# Editing a minibinder against a nuclear transport factor 2 family protein

The binder covers a helix and nearby loops on its target, a nuclear transport factor 2 family protein from Micrococcales. This surface mixes charged and nonpolar side chains.

Target sequence: MTNQSLQAWYDNYLATFNAQDLSGLEEFLAPQIYFDWGGDMEDLDGREAFFAFYRIAWQHFTERVRGTVLAADEHHIRALVENTIEVTRDWPDSPLRSYTRGEVIHLKGEMTYTLQDRKITRIA

Starting binder, 66 residues: PTYEQVLANFARVIGEAESDGDRDILGKLLALRERFVASGSRDPRDLRRTNFRLFIYEAILAVKRQ

All structures and binding effects described here are predictions, not measurements. Each design edits the incumbent, the best binder so far, and is compared with it. Target residues are marked as such; all others belong to the binder.

## Design 1

What does Val63→Phe, near the end of helix 3, do?

Result: It ties with the incumbent in silico and is set aside. Valine touches target Ala52, whereas the larger ring reaches target Arg55. Arg53 meanwhile loses its salt bridge to target Glu42, so gains and losses may cancel.

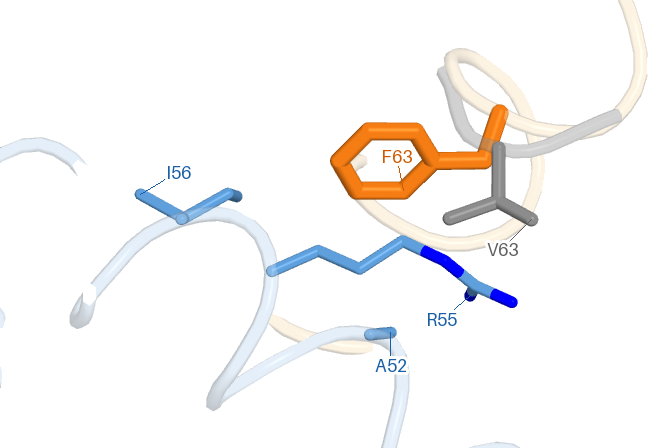
Val63→Phe (old side chain gray, new orange) beside target Ala52, Arg55 and Ile56 (blue). Only one of the repeated predictions is pictured each time, with dashes for its possible hydrogen bonds; the description keeps to bonds found in a majority of the models.

## Design 2

How does Ala59→Asp, one turn earlier, fare?

Result: It outperforms the incumbent by a wide margin in silico and replaces it. Aspartate keeps alanine's contact with target Ala52 and adds a salt bridge to target Arg55, a likely source of the gain. The binder also shifts, letting Arg48 hydrogen-bond to the backbone of target Pro92 and Ser94.

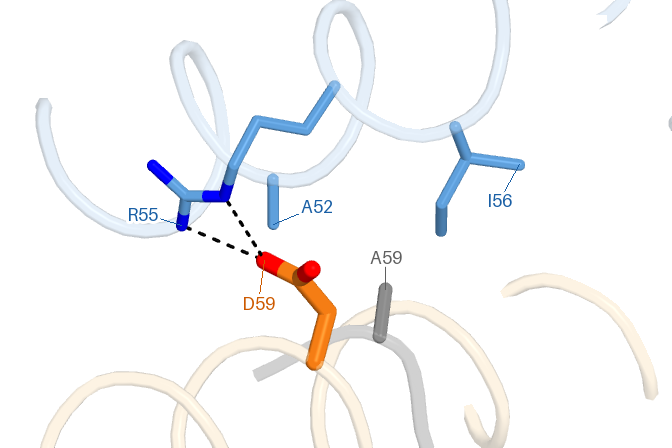
Ala59→Asp beside target Ala52, Arg55 and Ile56.

## Design 3

What follows from Arg53→Gly in helix 3?

Result: The design underperforms badly in silico. Arginine pairs with target Glu42 and hydrogen-bonds to the backbone of target Asp43; glycine makes no lasting contact. Arg48 also loses its backbone hydrogen bonds, and glycine's flexibility may weaken the helix.

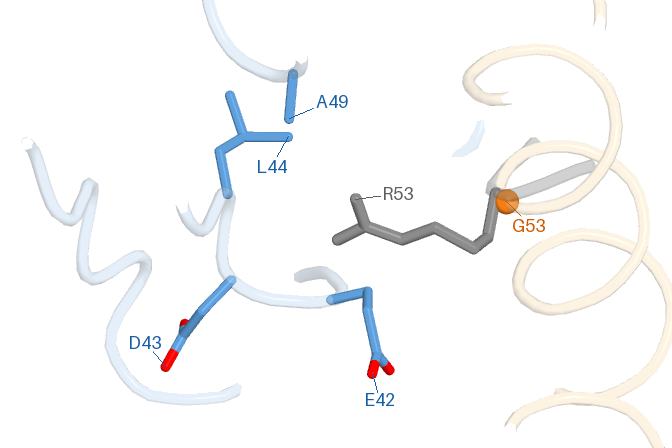
Arg53→Gly beside target Glu42, Asp43, Leu44 and Ala49.

## Design 4

How does Phe52→Trp/Asp59→Gly/Lys64→Leu, all in helix 3, compare?

Result: In silico it severely underperforms, with no reliable binding arrangement. In the incumbent, Phe52 nestles against target Phe53, Ile56, Trp91 and Pro95, while Lys64 only grazes target Glu48. Tryptophan may crowd that nonpolar patch, and glycine cannot pair with target Arg55, but the effects cannot be separated.

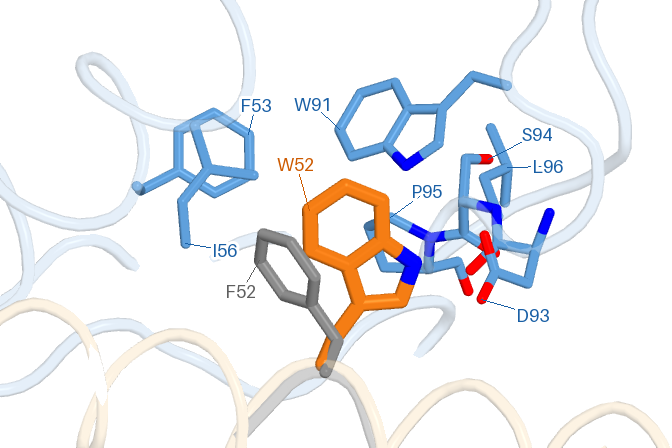
Phe52→Trp, laid onto the earlier design's pose, beside target Phe53, Ile56, Trp91 and Pro95.

## Design 5

What about Arg48→Glu/Arg53→Trp/Ile60→Gln along the same helix?

Result: This combination heavily underperforms in silico, and its placement is uncertain. It removes Arg48's hydrogen bonds to a target loop, Arg53's bridge to target Glu42 and Ile60's packing against target Glu48. Losing positive charge near acidic loops is one plausible cause.

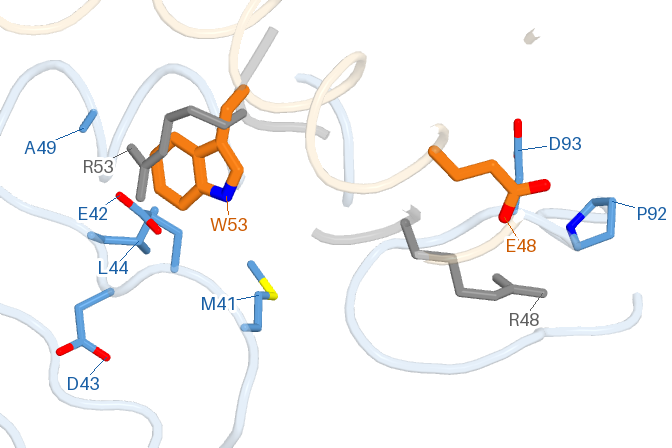
Arg48→Glu/Arg53→Trp beside target Glu42, Asp43, Pro92 and Asp93.

## Design 6

Where does Phe52→Ile, in the middle of helix 3, lead?

Result: It greatly underperforms in silico, yielding no dependable pose. Isoleucine is hydrophobic too, but its shorter, branched shape probably cannot replace a flat ring against target Phe53 and Trp91.

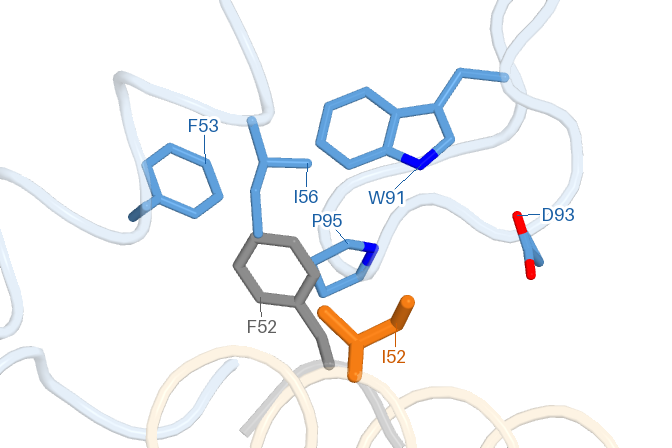
Phe52→Ile beside target Phe53, Ile56, Trp91 and Pro95.

## Design 7

What comes of Arg45→Lys/Arg53→Glu/Asp59→Ser in helix 3?

Result: The trio underperforms sharply in silico and cannot be placed with confidence. Arg45 only brushes target Asp40, so its edit looks mild. The other two remove salt bridges to target Glu42 and Arg55, and Glu53 may repel target Glu42, though no edit is isolated.

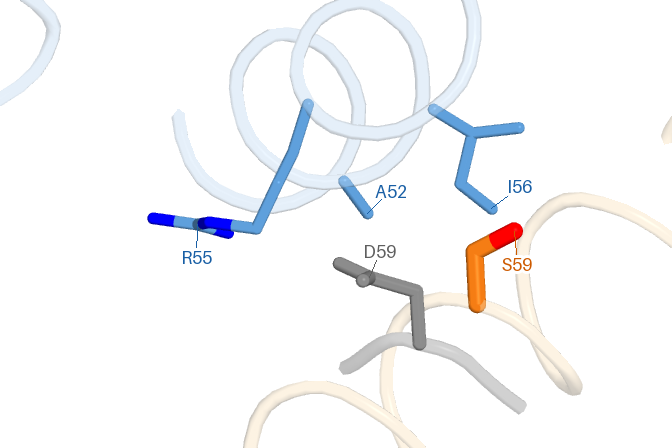
Asp59→Ser beside target Ala52, Arg55 and Ile56.

## Design 8

How does Gly15→Ala/Val63→Gln, in helices 1 and 3, perform?

Result: The pair outperforms the incumbent in silico and is carried forward. Position 15 stays off the interface, and glutamine rests against target Arg55 as valine does in the shifted pose. The contacts do not explain the gain, although both new residues generally favor helices more than those they replace.

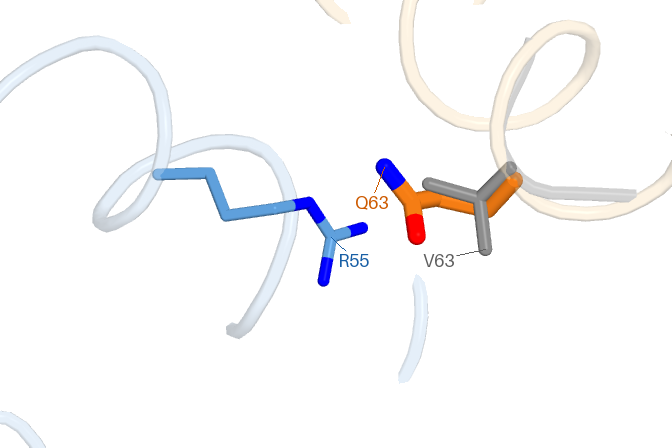
Val63→Gln beside target Arg55.

## Design 9

What is the effect of Arg48→Ile/Arg53→Gln/Phe55→Lys in helix 3?

Result: It outperforms in silico and becomes the incumbent. Ile48 trades arginine's hydrogen bonds for packing against target Asp93, and Gln53 touches target Glu42 without a salt bridge. Where Phe55 scarcely meets target Ile56, lysine pairs with target Asp93, while Arg35 takes up target Glu42. These new pairs may offset the losses, but the credit belongs to the whole set.

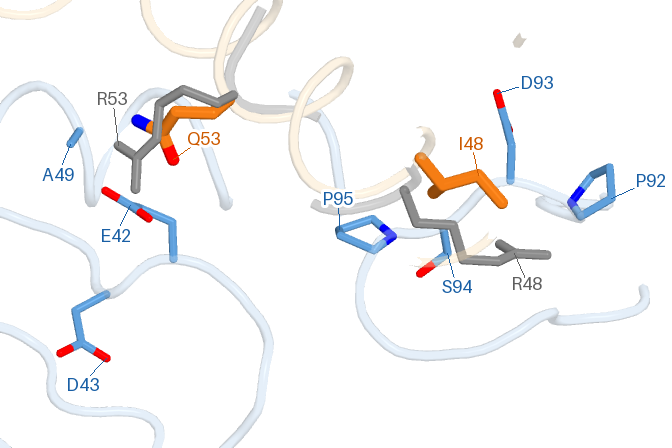
Arg48→Ile/Arg53→Gln beside target Glu42, Asp43, Pro92 and Asp93.

## Design 10

What does Glu16→Gln do in helix 1?

Result: The design is level with the incumbent in silico and is not kept. Neither side chain holds a target contact, which may be why this charge matters little.

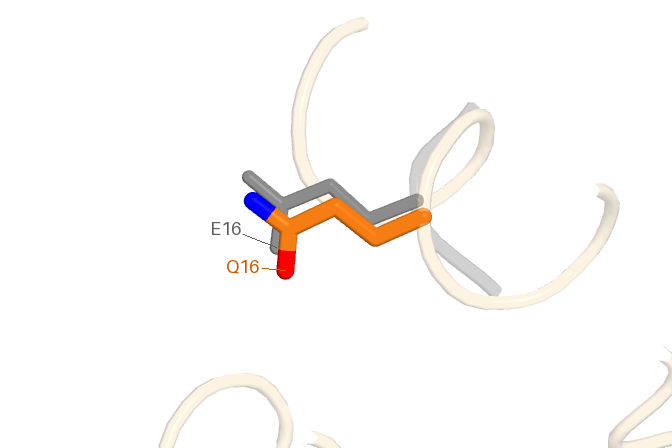
Glu16→Gln, with no target residue close enough to draw.

## Design 11

How does Ile48→Ala/Phe52→Thr, on adjacent turns of helix 3, fare?

Result: It underperforms by a large margin in silico. Alanine still touches target Asp93, but threonine retains only target Pro95 from phenylalanine's nonpolar patch. Given design 6, losing the ring is the likelier cause.

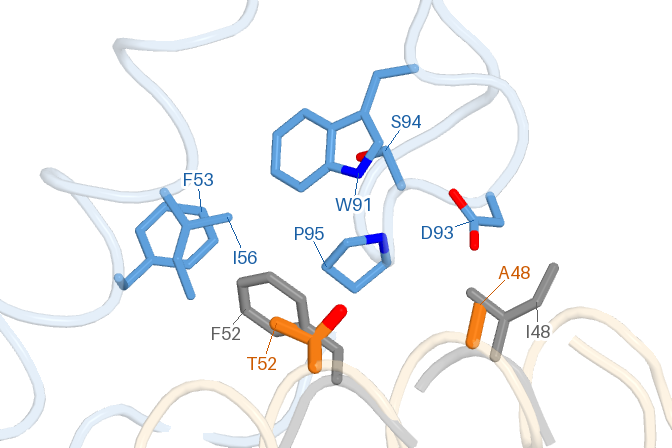
Ile48→Ala/Phe52→Thr beside target Phe53, Trp91, Asp93 and Pro95.

## Design 12

What happens with Arg35→Gln/Ile60→Tyr, in helices 2 and 3?

Result: The pair strongly underperforms in silico. Gln35 gives up the bridge to target Glu42. Isoleucine lies against target Glu48 and Ala49; tyrosine lies against target Glu48 and Ala52 and hydrogen-bonds to target Ala49's backbone. Ile56 loses its contact with target Ala49, so the bulky ring may disturb close helix packing.

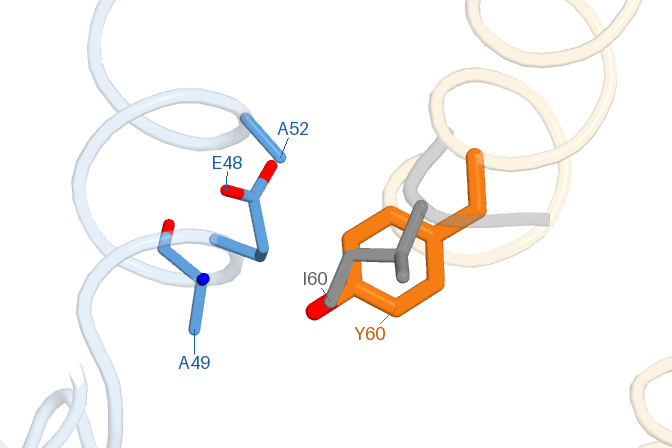
Ile60→Tyr beside target Glu48, Ala49 and Ala52.

## Design 13

How does Lys64→Arg, at the end of helix 3, compare?

Result: Arginine outperforms lysine in silico, giving a new incumbent. Lysine hardly reaches target Glu48, whereas arginine forms a salt bridge with it. The charge is unchanged, so the longer reach and broader charged tip probably account for the gain.

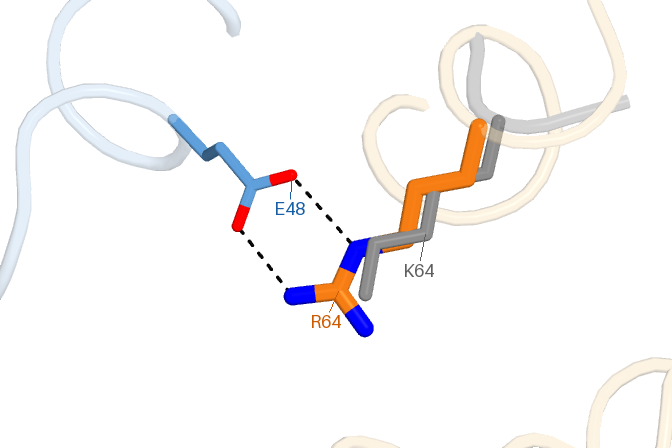
Lys64→Arg beside target Glu48.

## Design 14

What does Arg35→Tyr in helix 2 bring?

Result: It roughly matches the incumbent in silico, and arginine stays. Tyrosine loses the bridge to target Glu42 and gains no steady contact. That bridge thus seems dispensable, pointing to Tyr60 as the likelier problem in design 12.

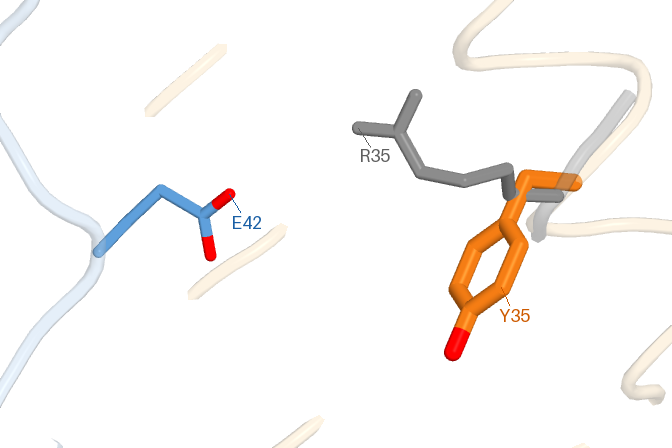
Arg35→Tyr beside target Glu42.

## Design 15

What follows from Gln53→Ile/Asp59→Asn/Arg64→Ile in helix 3?

Result: In silico, this design underperforms by a long way. Position 53 still touches target Glu42, but Asn59 reduces the bridge with target Arg55 to a hydrogen bond, and Ile64 loses target Glu48. Removing both charge pairs probably contributes.

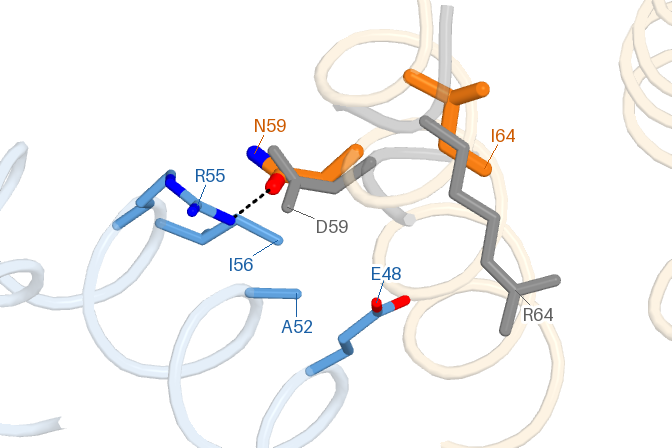
Asp59→Asn/Arg64→Ile beside target Glu48, Ala52 and Arg55.

## Design 16

How does Asp59→Tyr in helix 3 perform?

Result: Tyrosine underperforms aspartate in silico. It packs against target Ala52 and Arg55 and hydrogen-bonds to the latter, but offers no negative charge. Lys55's bridge to target Asp93 also disappears. The added packing apparently cannot make up for the lost pairs.

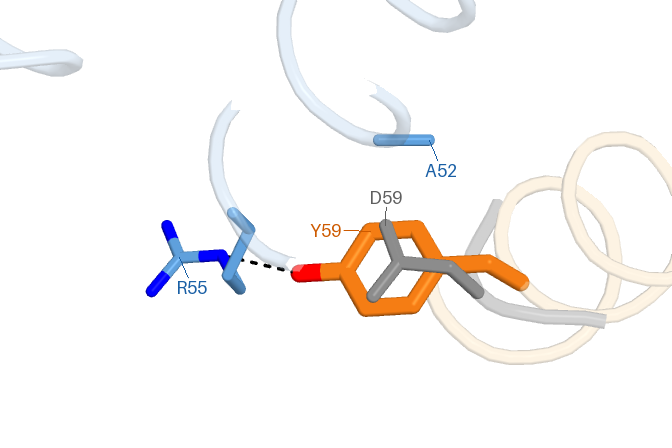
Asp59→Tyr beside target Ala52 and Arg55.

## Design 17

What is the effect of Phe52→Ser in helix 3?

Result: The edit underperforms in silico. Small, polar serine keeps target Pro95 but loses target Phe53, Ile56 and Trp91, again suggesting a need for the ring. The contacts do not explain why the drop is milder than with isoleucine, which is tested in a different incumbent.

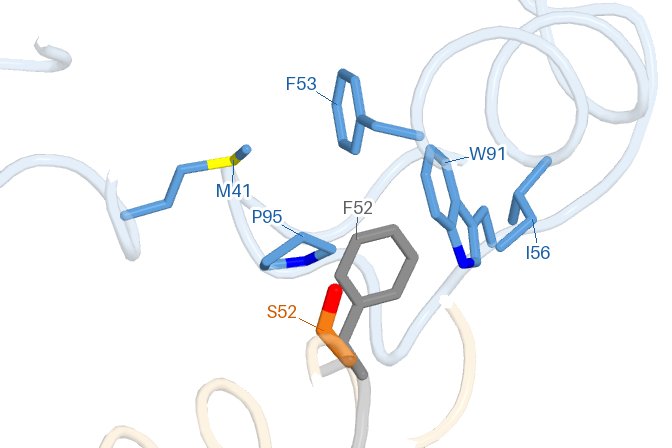
Phe52→Ser beside target Phe53, Ile56, Trp91 and Pro95.

## The final binder

Design 13 is the best overall. It carries Gly15→Ala/Arg48→Ile/Arg53→Gln/Phe55→Lys/Ala59→Asp/Val63→Gln/Lys64→Arg, far outperforms the starting binder in silico, and has a confidently predicted interface.

Final sequence: PTYEQVLANFARVIAEAESDGDRDILGKLLALRERFVASGSRDPRDLIRTNFQLKIYEDILAQRRQ

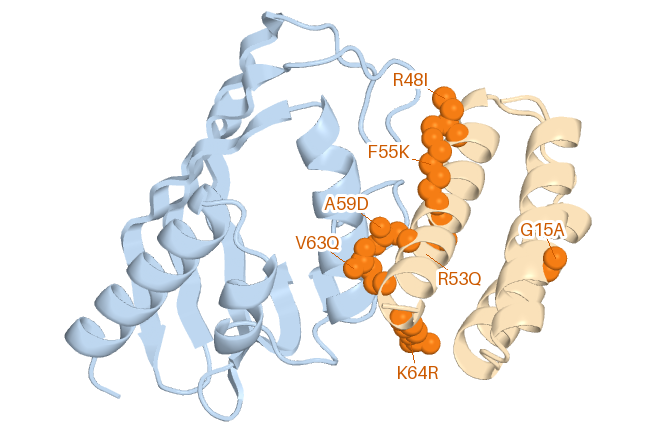
The whole final complex, with the target pale blue, the binder pale orange and side chains that differ from the start as orange spheres.

## What this target wants

The predictions favor a helix with a nonpolar center flanked by matching charges. Phenylalanine at 52 covers target Phe53, Ile56, Trp91 and Pro95, while Ile56 and Ile60 lie against the target helix. Aspartate at 59 pairs with target Arg55, and arginine at 64 with target Glu48; single edits support both choices.

Lys55 pairs with target Asp93, and Arg45 and Arg49 with target Asp40, though their individual contributions are untested. Ile48, Gln53 and Gln63 are favored as parts of combinations. Positions 16 and 35 appear more forgiving.

The predictions argue against replacing Phe52, neutralizing Asp59, putting glycine at 53 and, less certainly, placing a bulky ring at 60.